User: The target is Stage V sporulation protein G, a bacterial protein.

Target sequence: MNGMLCVTVCLVGRRLLEGEEEAMKVTEVRIRLSRGTGRLKPYCSVTFDDMFVVREIRLIEGTNGYFLAMPSKKIEDRCPYCSAKNQLRSRYCSSCGKQLQPRAHQSNESGETKFFADICHPIKAECRQMIHDIVIAAYKKECALAETMDADYTPKEIWTLKELANSVRHEKISEPPPDEDSSKKEYDIP

Starting minibinder: DPAREDFEEFKKIFERMMDNDEDIDEIEEMLYIIQSYSKEGGIDSEIFRDVQNAFMDFLDERERRQ

The predicted pose of the binder on its target:
Amino acid sequence: MNGMLCVTVCLVGRRLLEGEEEAMKVTEVRIRLSRGTGRLKPYCSVTFDDMFVVREIRLIEGTNGYFLAMPSKKIEDRCPYCSAKNQLRSRYCSSCGKQLQPRAHQSNESGETKFFADICHPIKAECRQMIHDIVIAAYKKECALAETMDADYTPKEIWTLKELANSVRHEKISEPPPDEDSSKKEYDIP
Amino acid sequence: DPAREDFEEFKKIFERMMDNDEDIDEIEEMLYIIQSYSKEGGIDSEIFRDVQNAFMDFLDERERRQ
């Protein structure tokens, strides 16, 4: 095993290590600040590799940090009279009109007590963390715009990976490569 | 415990929203937030069930006032 970590370094006039795969990336975040009290944060959207978008991600701000909730739908149950599906909070069946009994008190013993279920979610922790970090970076930048411009605030909303990259980078003391396209993709570690 | 602290704070807001008879959709959004913290913070499922039951009781009471 000889230098399999150093793809970019291997391009520096040396024999190239092949077979490196690019990991999935968030390339764009769309986020809009909520109006009013701000207790409920706005929905955001995340675009992967400029090719696939996940909408309806909820940013939640607690006293002790931020949490992302994935897109979700309300859990439904069947009307005992006509079998049509209704949300758990429904008082009357939307299909037959009969009165429904509250169902939240009768969660099954297999542990399903949820009102909401995710439509999609990251499978790997790295993906969840990546989405978390970049959405929060975008949120903070949008908030900074709102603070700076105050009454003149015009939402930017759409933030690219390039615009957010410095905010999510956690170290690598290596100097950024020189700008422009002297960039021979040789990202030096030391 | 930070997650339990956030859960309790959102629960208080949720209860106040019900007491103030705020919009049902906004109260339900707060329930969603509380559920999210319950999952991540390891909150006892019985405690979260009580929160859900309080919401259903609120809906029943609001219906009776109509």

Expert: All structures and binding outcomes here are predictions, with no experimental measurements behind them.

User: What does the binder mutant E22N+R49K do?

Expert: It is predicted to weaken binding, so the parent sequence stays. The binder's loop residue Glu22 has no lasting contact, and Arg49 in helix 3 only grazes target Ser107. The mutant cannot be placed reliably, and such sparse contacts don't explain why.

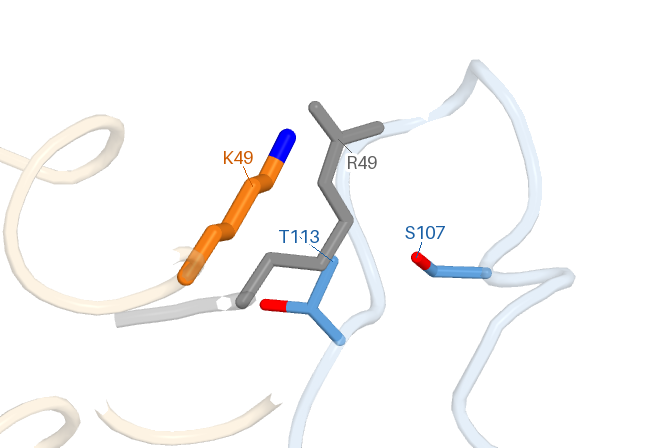
R49K near target Ser107 and Thr113, overlaid on the earlier pose, with the old side chain gray, the new one orange and target residues blue. Throughout, dashed lines are the polar contacts of just the one model drawn; the text goes by what most predictions agree on, which may be fewer bonds.

User: How about E22D+I33V+N53D?

Expert: Predicted affinity is lower, and the pose is uncertain. In the parent sequence, Ile33 in helix 2 rests against target Ile60, while Asn53 in helix 3 hydrogen-bonds to target His105. A shorter valine or a charged aspartate could disturb those contacts.

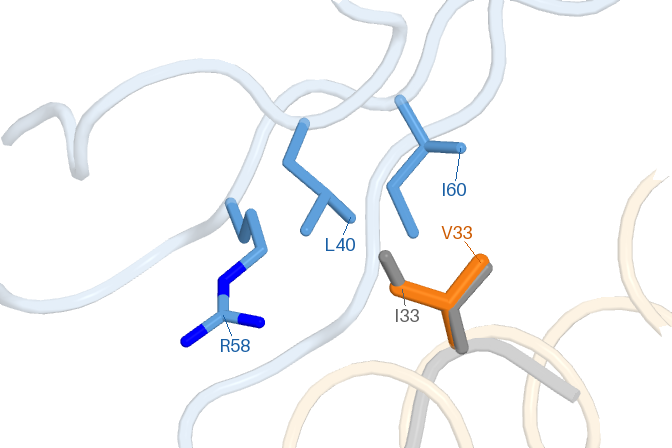
I33V beside target Leu40, Arg58 and Ile60.

User: And E22Y+M56L?

Expert: This mutant underperforms in silico, with no dependable binding mode. Met56 in helix 3 lies against target Arg89 and Phe115. Branched leucine may fit there less well than flexible methionine, though the loop mutation could also be responsible.

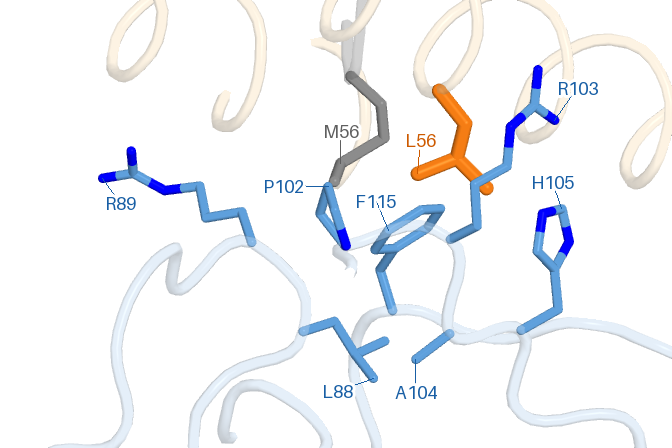
M56L among target residues including Arg89 and Phe115.

User: What happens with Y32F+E40A?

Expert: The modelled interaction gets stronger, and this becomes the parent sequence. In helix 2, Phe32 keeps the tyrosine's contacts with target Arg58, Ala69, Ser72 and Phe116 but loses its hydrogen bond to the Met70 backbone, suggesting that the ring matters more than the hydroxyl. Ala40 gives up the glutamate's contact with target Phe67, perhaps sparing a charge an awkward place beside an aromatic ring.

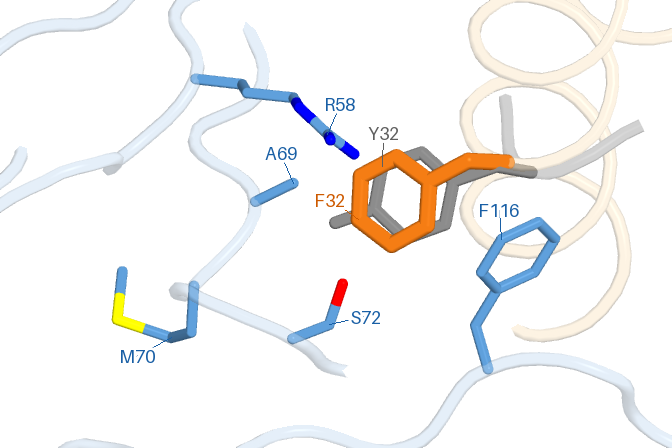
Y32F with target Arg58, Ala69, Met70, Ser72 and Phe116.

User: What about D6V+E26T?

Expert: The pair is predicted to diminish binding sharply, leaving no trustworthy pose. Asp6 in helix 1 hydrogen-bonds to the backbone and side chain of target Thr63, which valine's side chain cannot do. Shortening Glu26 in helix 2 may also cost its contact with target Leu40.

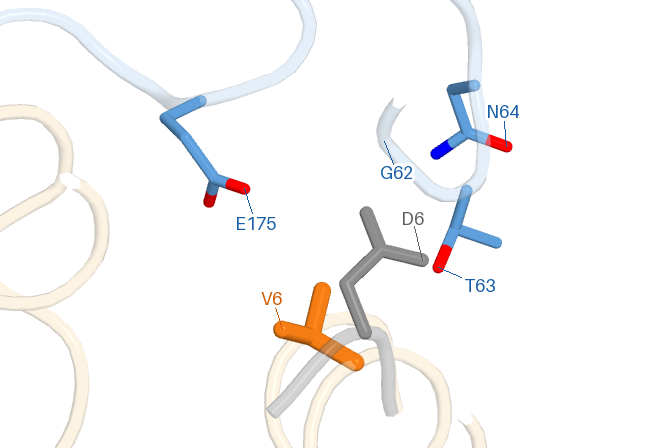
D6V near target Gly62, Thr63 and Asn64.

User: How does E22L+F48N fare?

Expert: Predicted affinity is much lower, and the placement is unresolved. In the current parent sequence, Glu22 forms a salt bridge with target Arg39 that leucine cannot make. Phe48 in helix 3 hardly reaches target Thr113, so any harm from asparagine might lie in the binder's own folding.

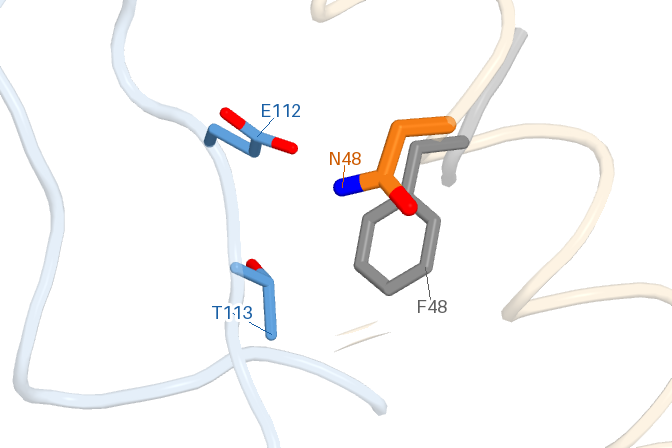
F48N near target Glu112 and Thr113, overlaid on the earlier pose.

User: And P2I+F10L+K39M?

Expert: It underperforms badly in silico and finds no convincing pose. In helix 1, Pro2 touches target Asn64 and Phe10 covers target Ile60 and Gly62, while Lys39 in helix 2 just brushes target Lys114. Losing the broad aromatic ring is a plausible cause, but it isn't isolated.

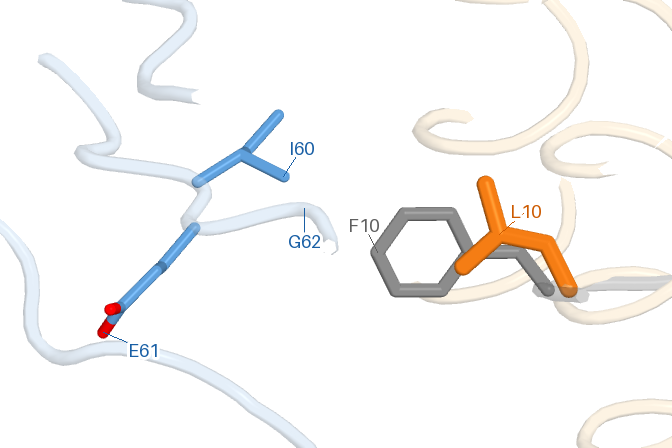
F10L near target Ile60, Glu61 and Gly62, overlaid on the earlier pose.

User: What does F32Y+I33E+Q52N do?

Expert: The modelled interaction gets far weaker, with no reliable structure. Besides restoring the hydroxyl at position 32, it puts a charge where Ile33 meets hydrophobic target Ile60. It also shortens Gln52 in helix 3, which may then fall short of its hydrogen bonds to the backbone of target Thr113 and Phe115.

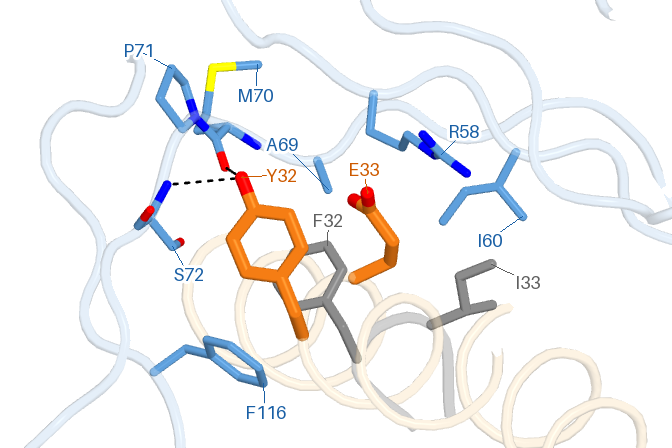
F32Y+I33E among target residues including Ile60, Ala69 and Phe116.

User: How about I13E+E63A?

Expert: This mutant outperforms the parent sequence in silico and replaces it. Ile13 in helix 1 leans on target Arg39, whereas Glu13 holds no steady contact, and position 63 in helix 3 has none before or after. Elsewhere, binder Asp25 gains a salt bridge to target Arg89, while binder Glu22 loses its bridge to Arg39. The mutated residues' own contacts don't explain the gain.

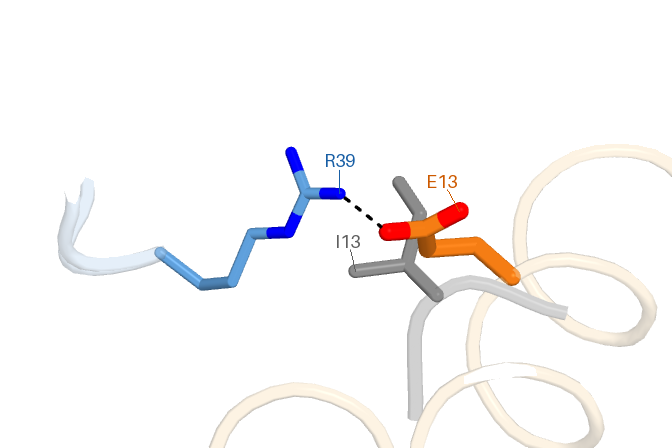
I13E beside target Arg39.

User: What comes of D6E+Q35Y+R49Q?

Expert: They are predicted to boost binding, and all carry forward. The pose shifts, with Glu6 hydrogen-bonding to target Thr63 where the aspartate also engaged Asn64. In helix 2, Gln35 bonded to the backbone of target Phe115 and Phe116; Tyr35 instead lies along Phe116 and Ala117 and hydrogen-bonds to Asp118, using both ring and hydroxyl. Gln49 touches target Glu112 and bonds to the backbone of Thr113, which the arginine only skimmed. Any of these could contribute.

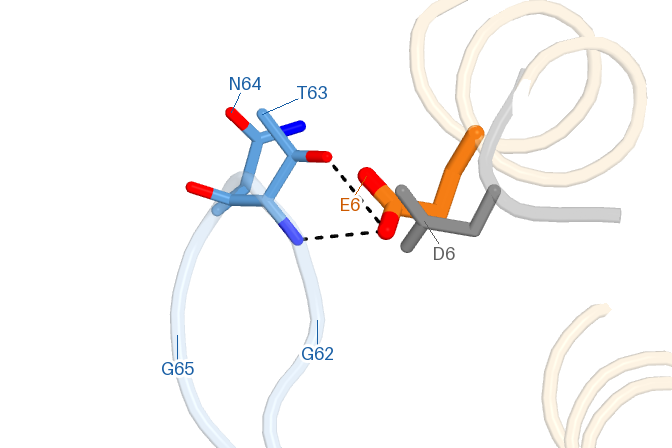
D6E by target Gly62, Thr63, Asn64 and Gly65.

User: And K39R+D60V?

Expert: Predicted affinity is higher, making this the new parent sequence. Lys39 scarcely reaches target Asp118, but the longer Arg39 forms a salt bridge with it. In helix 3, Val60 surrenders the aspartate's bridge to target Arg103 and only grazes Pro102 and Arg103. The new ion pair seems the likelier benefit, though neither mutation appears alone.

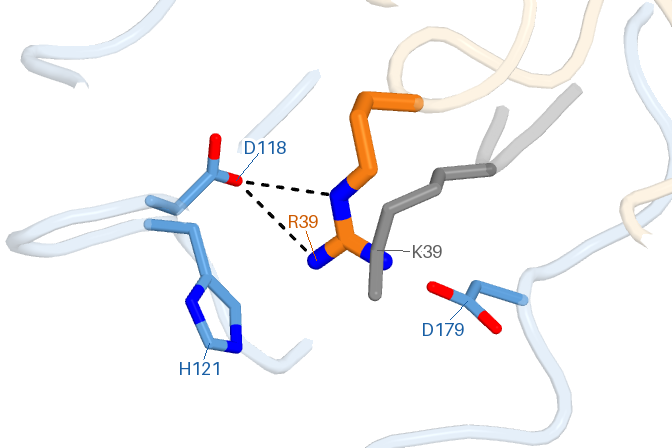
K39R with target Asp118, His121 and Asp179.

User: What about E28K+M56W?

Expert: This pair is predicted to weaken binding greatly. Glu28 in helix 2 forms salt bridges with target Lys74 and Arg89; Lys28 loses them, probably repelled, and touches Phe116 instead. Binder Asp25 also loses its bridge to Arg89. Bulky Trp56 keeps the methionine's contacts with target Arg103 and Phe115 but trades Pro102 for His105 and Thr113.

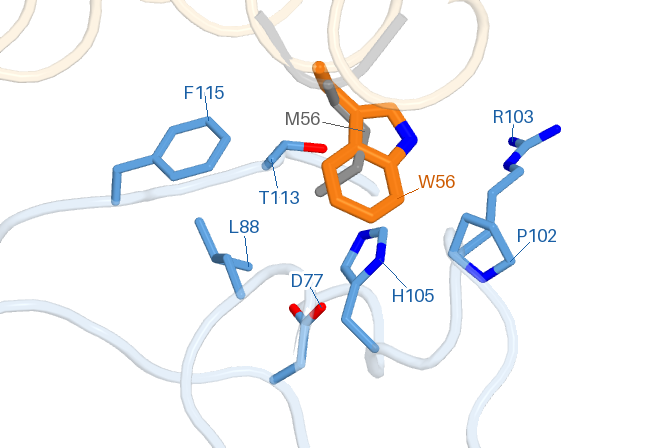
M56W among target residues including Pro102, Arg103, His105 and Phe115.

User: How does D25N+E28M fare?

Expert: The modelled interaction gets much weaker. Both helix 2 acids become neutral, removing their salt bridges to target Lys74 and Arg89. Asn25 has no stable partner, and Met28 nestles against target Lys74, Leu88, Phe115 and Phe116. Hydrophobic contact apparently cannot replace charge pairing at this basic patch.

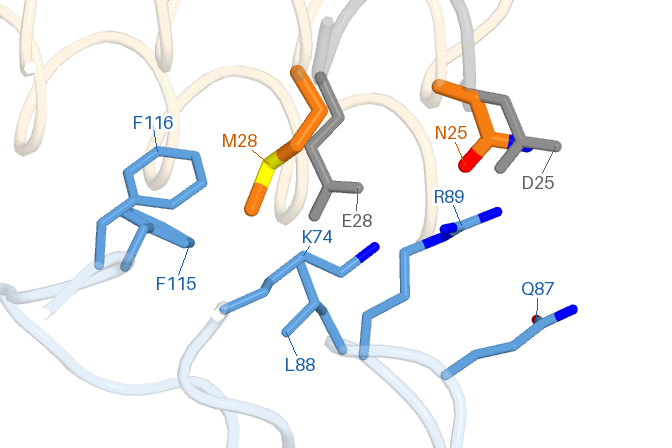
D25N+E28M near target Lys74, Leu88, Arg89, Phe115 and Phe116.

User: What happens with A3G+S36Y+A63I?

Expert: Predicted affinity falls steeply, and no clear pose emerges. Ser36 in helix 2 sits against target Phe67 and Ala69, where tyrosine may be too large. Glycine could also loosen helix 1, where Ala3 brushes target Ser174, and isoleucine adds bulk where Ala63 meets target Pro102.

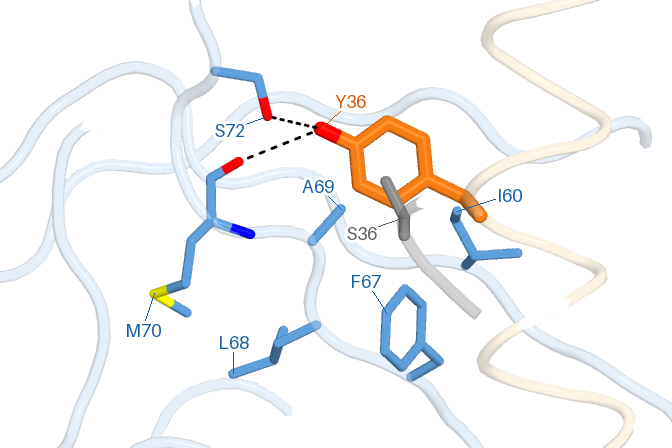
S36Y among target residues including Ile60, Phe67 and Ala69.

User: And D57S+A63H?

Expert: Predicted binding is essentially unchanged, so the parent sequence stays. Position 57 in helix 3 makes no lasting contact either way. His63 keeps the alanine's contact with target Pro102, adds Arg91 and hydrogen-bonds to the Arg89 backbone. Extra contacts at this end of the helix evidently need not help.

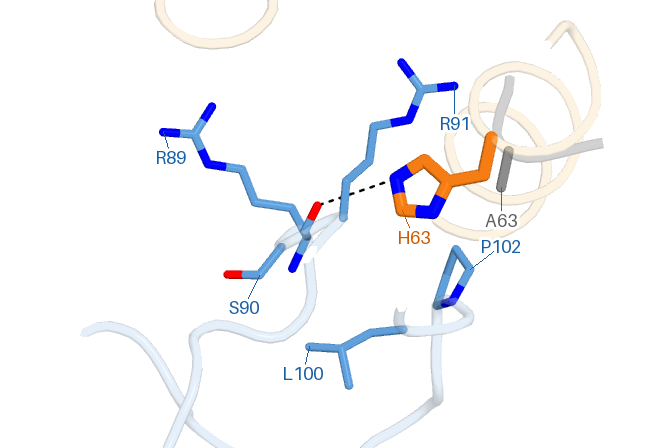
A63H near target Arg89, Arg91 and Pro102.

User: What does I33E+S36M+A63Q do?

Expert: It underperforms by a wide margin in silico, and the pose shifts. Ile33 contacts target Arg39, Leu40 and Ile60, but Glu33 retains only Leu40. Met36 keeps target Ala69 and loses Phe67. Gln63 stays on target Pro102 and adds a hydrogen bond to Gln101. Charge and bulk in the middle of helix 2 probably spoil its fit.

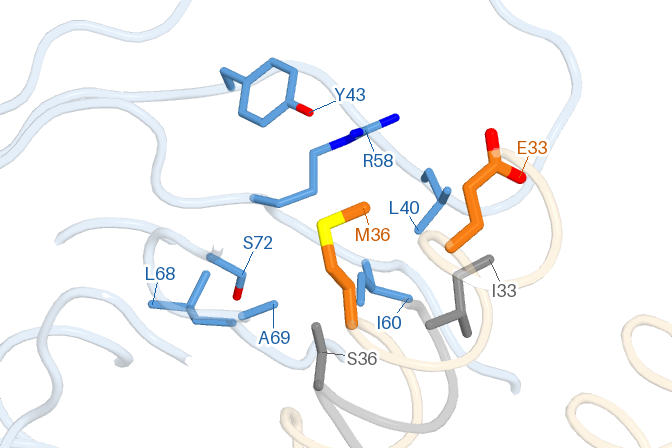
I33E+S36M among target residues including Leu40, Ile60 and Ala69.

User: Which design comes out best, and what does this target want?

Expert: The best carries D6E+I13E+Q35Y+Y32F+K39R+E40A+R49Q+D60V+E63A. Its predicted binding is far stronger than the starting design's, and its interface is modelled with confidence.

Final sequence: DPAREEFEEFKKEFERMMDNDEDIDEIEEMLFIIYSYSRAGGIDSEIFQDVQNAFMDFLVERARRQ

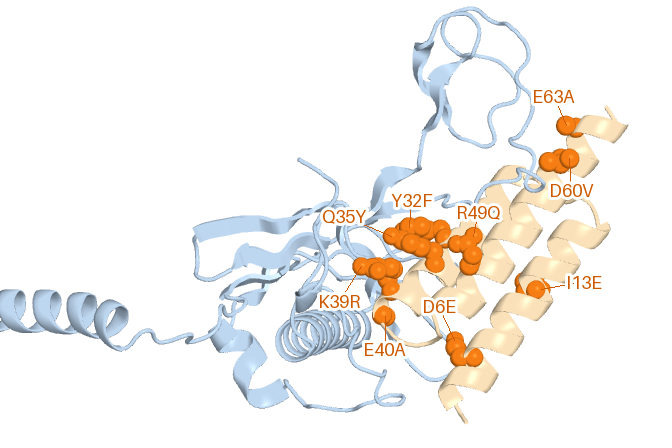
The final complex, with the target pale blue, the binder pale orange and side chains that differ from the start as orange spheres.

Although the mutations always come in groups, the predictions favor a consistent pattern, centred on binder helix 2. It pairs acidic Asp25 and Glu28 with the target's Lys74 and Arg89 patch, and sets hydrophobic Phe32 and Ile33 against target Leu40, Ile60, Ala69 and Phe116. Small Ser36 fits by target Phe67, while Tyr35 and Arg39 offer a hydrogen bond and a positive charge to target Asp118.

On the flanks, the predictions favor an acid at binder position 6 for target Thr63, an aromatic ring at 10, glutamines at 49 and 52 for the target backbone around Thr113, and methionine at 56 against target Phe115.

They argue against neutralizing binder positions 25 and 28, reversing the charge at 28, shortening or charging 33, and enlarging 36. Every mutant replacing binder Glu22 also fares worse in silico, though it has no steady contact in the final model.